An arginine sits in a loop at one edge of the binding site on this target, a phage head-tail connector protein from Bacillota. Beside the loop lie helices bearing leucines and aromatic side chains.

Target sequence: MLSLDTVKEFLRIDHNEEDGYLSVLLLLAKELCENYLRISPLDDEKECIRQAQLLVISHFYERRDGTPVPSAVYRLLDAYRNEVF

Starting binder sequence: SLEREAAELRRQIREANAELQRLEAEKAEAGEEEREEIQRRIDEVLRRMARLLYEAAMVQERMYLEAMAASQ

Backbone model:
Amino acid sequence: MLSLDTVKEFLRIDHNEEDGYLSVLLLLAKELCENYLRISPLDDEKECIRQAQLLVISHFYERRDGTPVPSAVYRLLDAYRNEVF
Amino acid sequence: SLEREAAELRRQIREANAELQRLEAEKAEAGEEEREEIQRRIDEVLRRMARLLYEAAMVQERMYLEAMAASQ
């Protein structure tokens, strides 16, 4: 599972003021990817899975209005699915 | 419709985010005695955000899958 520190490094966040929200986004990204792929736990050592999760987190961190995640999220997950299955 | 569900969820997400922003600003201005209570209110809004964001993501996933099926 991605760590909070990894997410903060990716987003270039150097404070702790939004850790609660980031923890929400971490859980959301995990659940979204697991639900889409129909697997648990995620193979989060695989780069496409890591990138899909980071894209979800980055998206909702920047846009807090429920704008749909970029289709690139699903393309990354599809790439994993095609590679493994 | 999935589009109506998504629009309603987006409205609720905007409301929750606005409340979160207001509470964070209130906390920044608060004295030590008030911060603990404001934080509890922030935590409640964060739980609401989690539910709303998850529901919105699930609606979007269904729309994406329907679009992919239609393209095959």

The binder's first helix lay along target loop residues R64 to G66, and its second crossed the helical surface from Y21 to Y74. Every structure here was computed, and every binding outcome was inferred from those models rather than measured. Each design was made from the best one so far, called the parent.

The first design, R10->D, replaced a first-helix arginine that rested against target G66. The variant was predicted to be a much weaker binder than the parent. It had no reliable pose, so its contacts are unknown, but an acid near target D65 may have been repelled.

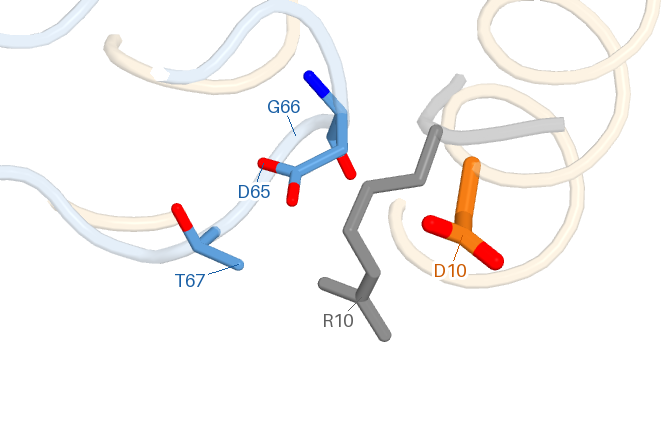
R10->D beside target D65, G66 and T67, with the old side chain gray, the new one orange and target residues blue. Each close-up shows one of several predicted models, with close polar atoms joined by dashes; the text goes by what most predictions agree on, which may be fewer bonds.

D43->K reversed a charge on the second helix, at a position with no stable target contact. Predicted binding improved, and this design became the parent. The lysine made no stable contact either, so the interface offers no direct explanation.

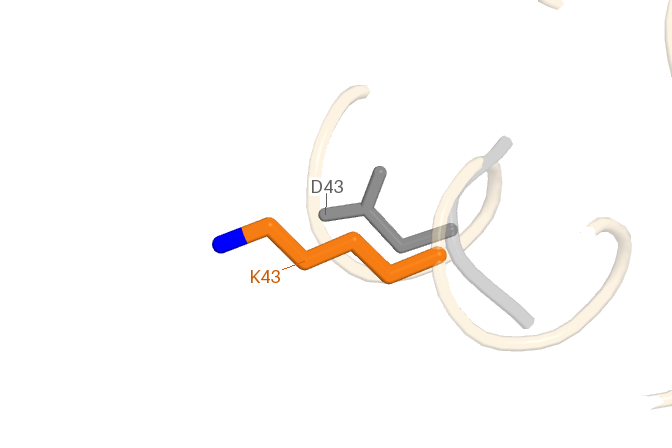
D43->K, with no target residue near enough to draw.

E61->K changed a second-helix glutamate that hydrogen-bonded to target N35 and lay against Y36. The variant's predicted affinity decreased. Lysine kept both interactions, so the cause is unclear, though a positive charge may have suited this partly aromatic patch poorly.

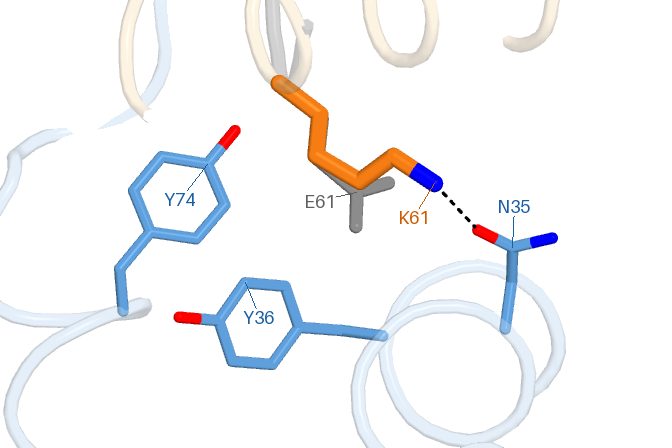
E61->K with target N35, Y36 and Y74.

The next design combined E24->R and Y54->F. Binder E24 had only grazed target E17, while Y54 lay on target L28 and E31. Toward the target, this was the weaker binder in the model. The arginine formed a salt bridge with target E18 but also approached the like charge of R64, and the phenylalanine added target L27 to its neighbors. The binder shifted, losing contacts with target G20, V24 and D65 and gaining others with Y21 and R64. Repulsion may have contributed, but neither edit was tested alone.

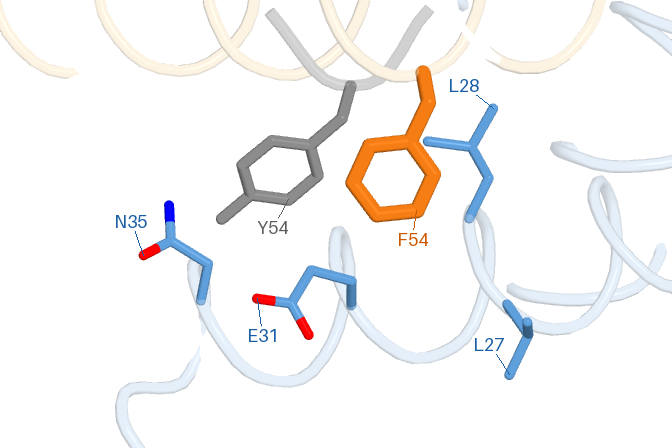
Y54->F with target L27, L28, E31 and N35.

L20->F and E61->A were also made together, at a leucine that brushed target Y21 and the glutamate that met target N35 and Y36. Predicted binding weakened sharply, and no dependable pose emerged. Alanine probably left those two target residues uncovered, but the bulky phenylalanine could also have been responsible.

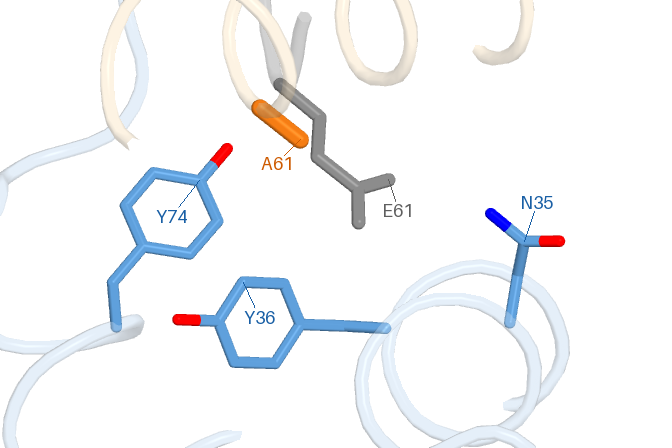
E61->A with target N35, Y36 and Y74.

N17->D put an acid in place of a first-helix asparagine that leaned on target R64. Computed affinity fell steeply. The aspartate did form a salt bridge with R64, while binder A50 lost contact with target V24. The ion pair may not have repaid the cost of stripping water from a charge, especially near target D65.

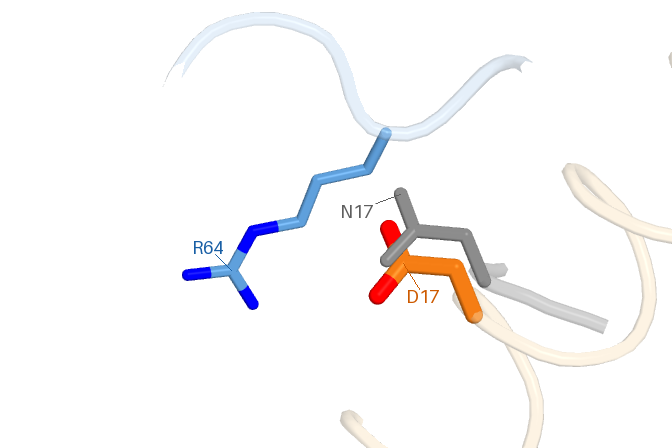
N17->D with target R64.

L53->F enlarged a leucine in the middle of the second helix that sat against target L28 and F60. This variant was modelled as a far weaker binder. The ring kept both neighbors and reached target R64, but binder L46 lost target G20 and V24, and M49 lost Y21. A rigid ring probably propped that stretch of helix away from the target.

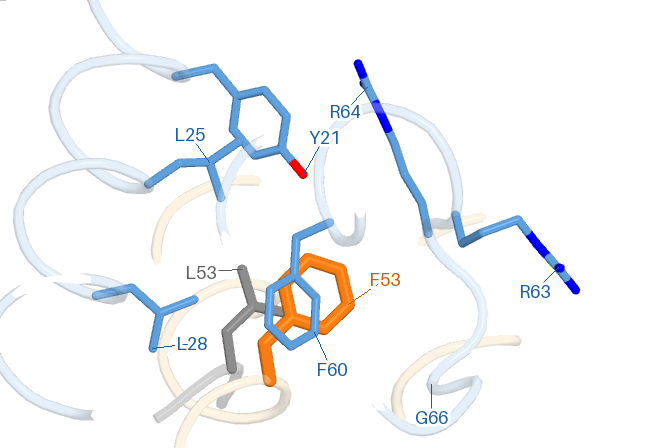
L53->F with target Y21, L25, L28, F60, R63, R64 and G66.

With L53->K, the same leucine between target L28 and F60 became long and charged. Predicted binding held about steady, and the parent was kept. Lysine gave up L28, stayed against F60 and hydrogen-bonded to the backbone of target F60 and R63. The pose shifted, bringing binder L20, E24 and M49 to target R64 at the expense of contacts with G20, V24 and D65. The new bonds may have roughly offset those losses and the cost of enclosing a charge.

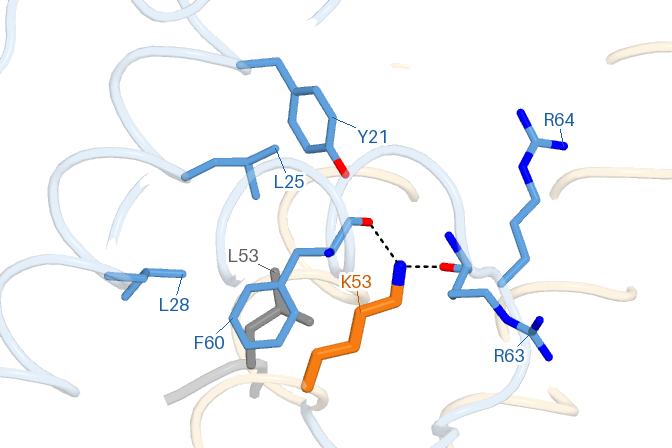
L53->K with target Y21, L25, L28, F60, R63 and R64.

Another design paired M49->I, at a methionine resting on target Y21, with L53->Q, again replacing the leucine against target L28 and F60. Predicted affinity increased, and both edits passed into the new parent. Q53 lay against target F60 and hydrogen-bonded to the backbone of F60 and R63, while I49 only skimmed R64. In the shifted pose, binder N17 bonded to the backbone of target R64, R47 met V24 and Y54 met L32, although contacts with D65 and G20 were lost. Glutamine plausibly supplied lysine's hydrogen bonds without its charge, but this design could not separate the two edits.

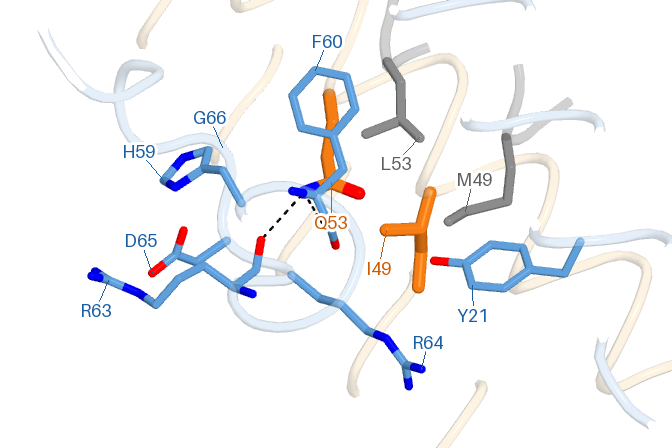
L53->Q and M49->I with target Y21, H59, F60, R63, R64, D65 and G66.

L65->M altered a leucine late in the second helix that touched target Y36. The variant was predicted to be neither stronger nor weaker, and the edit was not kept. Methionine scarcely reached Y36, and binder E61 lost the hydrogen bond it had been making to that residue's backbone. These contacts apparently contributed little.

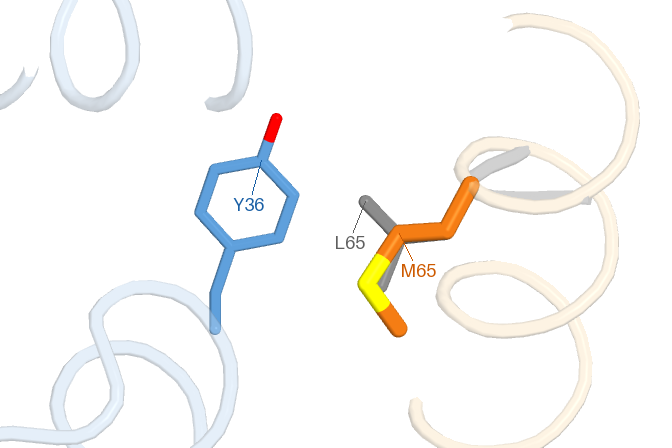
L65->M with target Y36.

Y64->H shrank a binder tyrosine that lay against target Y36 and Y74 and hydrogen-bonded to D78. Modelled binding stayed about level, so the parent stood. Histidine kept both aromatic neighbors but lost the bond to D78, suggesting that ring contact mattered more than the hydroxyl.

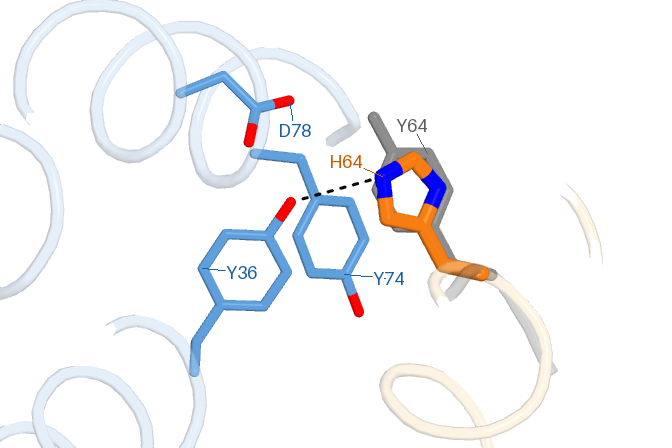
Y64->H with target Y36, Y74 and D78.

A57->M lengthened a binder alanine that faced target F60. Predicted affinity dropped greatly. Methionine met target Y74 instead, and the binder moved: Q53 lost its bonds to the target backbone and R47 left target V24, despite added first-helix contacts with D65 and G66. There was probably too little room for a long side chain.

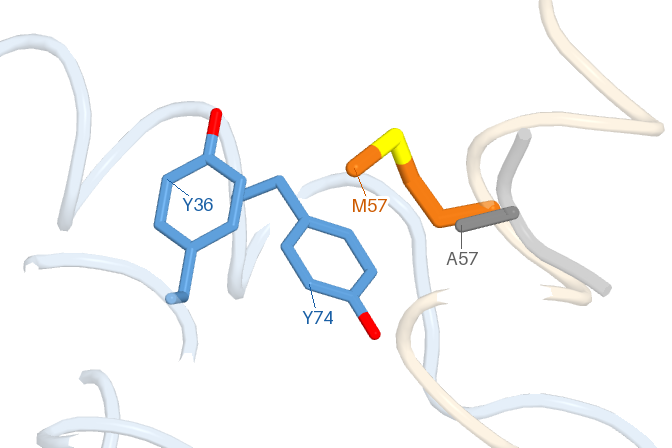
A57->M with target Y36 and Y74, the old binder laid onto the new pose.

L20->V was combined with A50->N. The leucine just reached target R64, and the alanine lightly touched target Y21, V24, L25 and L28. This was a much weaker binder by prediction, with no trustworthy pose. A larger, polar asparagine could have fitted badly on that hydrophobic patch, though the valine cannot be ruled out.

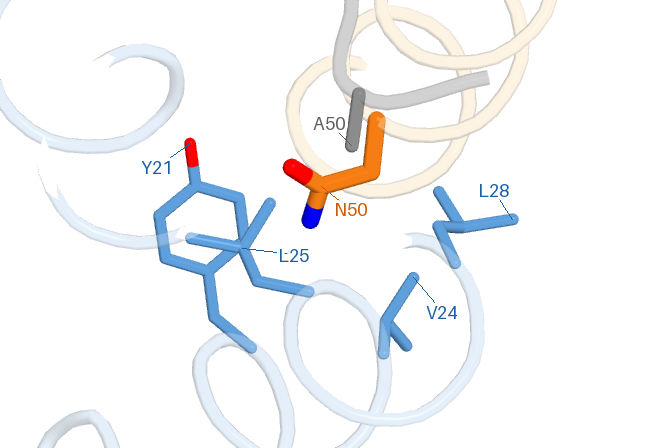
A50->N with target Y21, V24, L25 and L28, the variant laid onto the earlier design's pose.

Q53->M replaced the glutamine that touched target F60 and bonded to the backbone of F60 and R63. Computed binding weakened. Methionine lay against target F60 and R64 but could not make those bonds. Since the two side chains are similar in length, this suggested that the polar tip was useful.

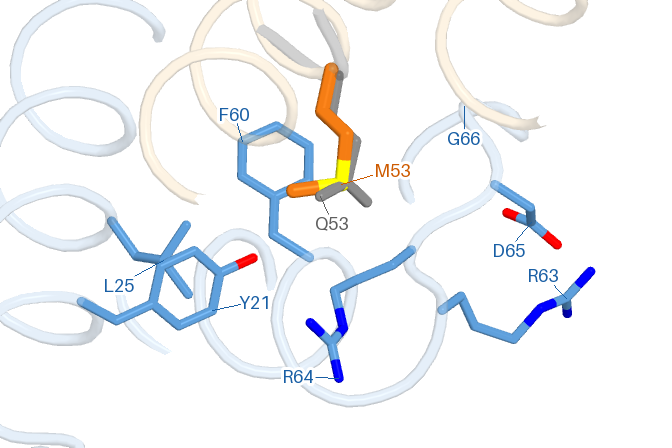
Q53->M with target Y21, L25, F60, R63, R64, D65 and G66.

E61->M changed the glutamate that, in this parent, lay against target Y36 and Y74 and bonded to the Y36 backbone. Predicted affinity rose greatly, and the design became the parent. Methionine lost the hydrogen bond but nestled against target N35, Y36 and Y74, and binder A57 gained contact with L32. A flexible, uncharged side chain probably suited the aromatic patch better than either glutamate or lysine.

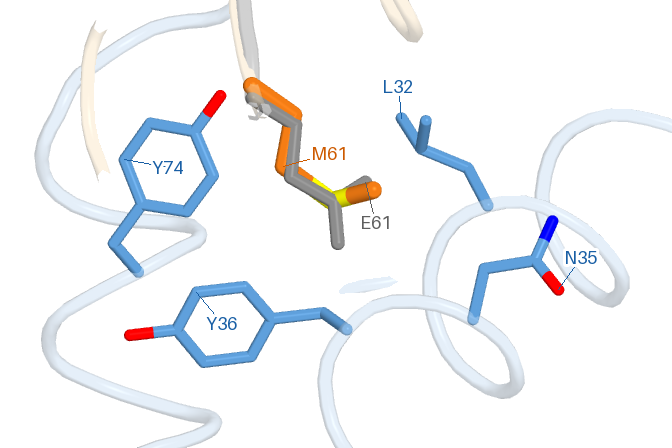
E61->M with target L32, N35, Y36 and Y74.

L20->I swapped the leucine that grazed target R64 for its isomer. The variant was expected to bind about as well as the parent and was not carried forward. Isoleucine remained at the fringe of R64, consistent with a minor role, and new contacts to that arginine from binder N17 and Q53 brought no evident gain.

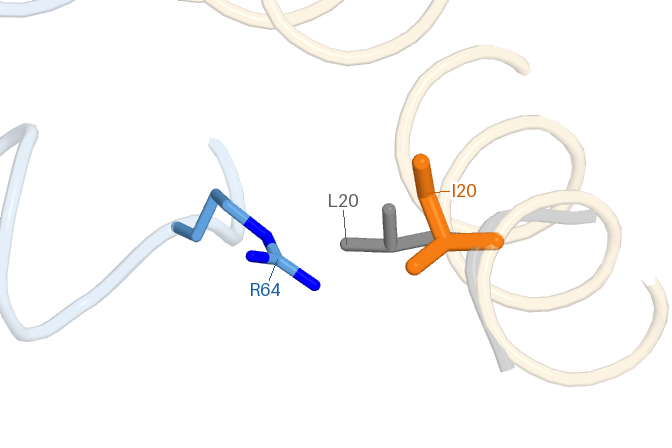
L20->I with target R64.

The best design overall carried D43->K, M49->I, L53->Q and E61->M. It was predicted to bind far better than the start, with a confidently modelled interface.

Final binder sequence: SLEREAAELRRQIREANAELQRLEAEKAEAGEEEREEIQRRIKEVLRRIARLQYEAAMVQMRMYLEAMAASQ

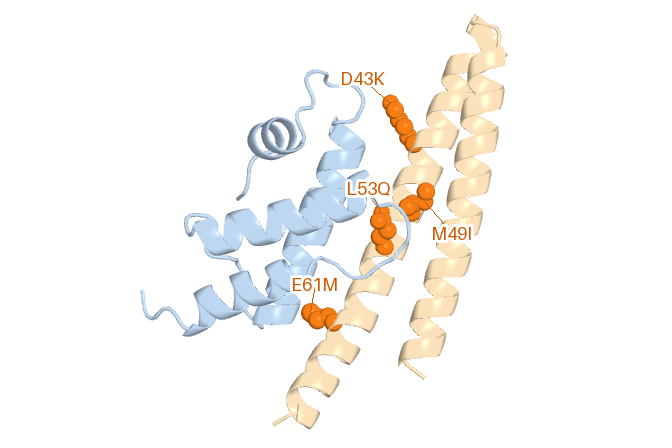
The final complex, with the target pale blue, the binder pale orange and side chains that differ from the start as orange spheres.

The predictions favor a second helix that is hydrophobic toward the target's aromatic patch and polar toward its loop. Binder position 61 does best with methionine against target N35, Y36 and Y74, with either tyrosine or histidine beside it at 64. Position 53 favors a neutral hydrogen-bond donor such as glutamine, able to reach the backbone near target F60. Position 57 should stay small, and probably 50 too. Binder Y54 and M58 cover target L32 and N35, though neither was varied alone. On the first helix, the models favor keeping R10 and N17 against the target loop, and away from the interface they prefer lysine to aspartate at 43.

The predictions argue against aspartate at binder positions 10 and 17, even where a salt bridge forms, and against phenylalanine at 53, a long side chain at 57 or a charge at 61.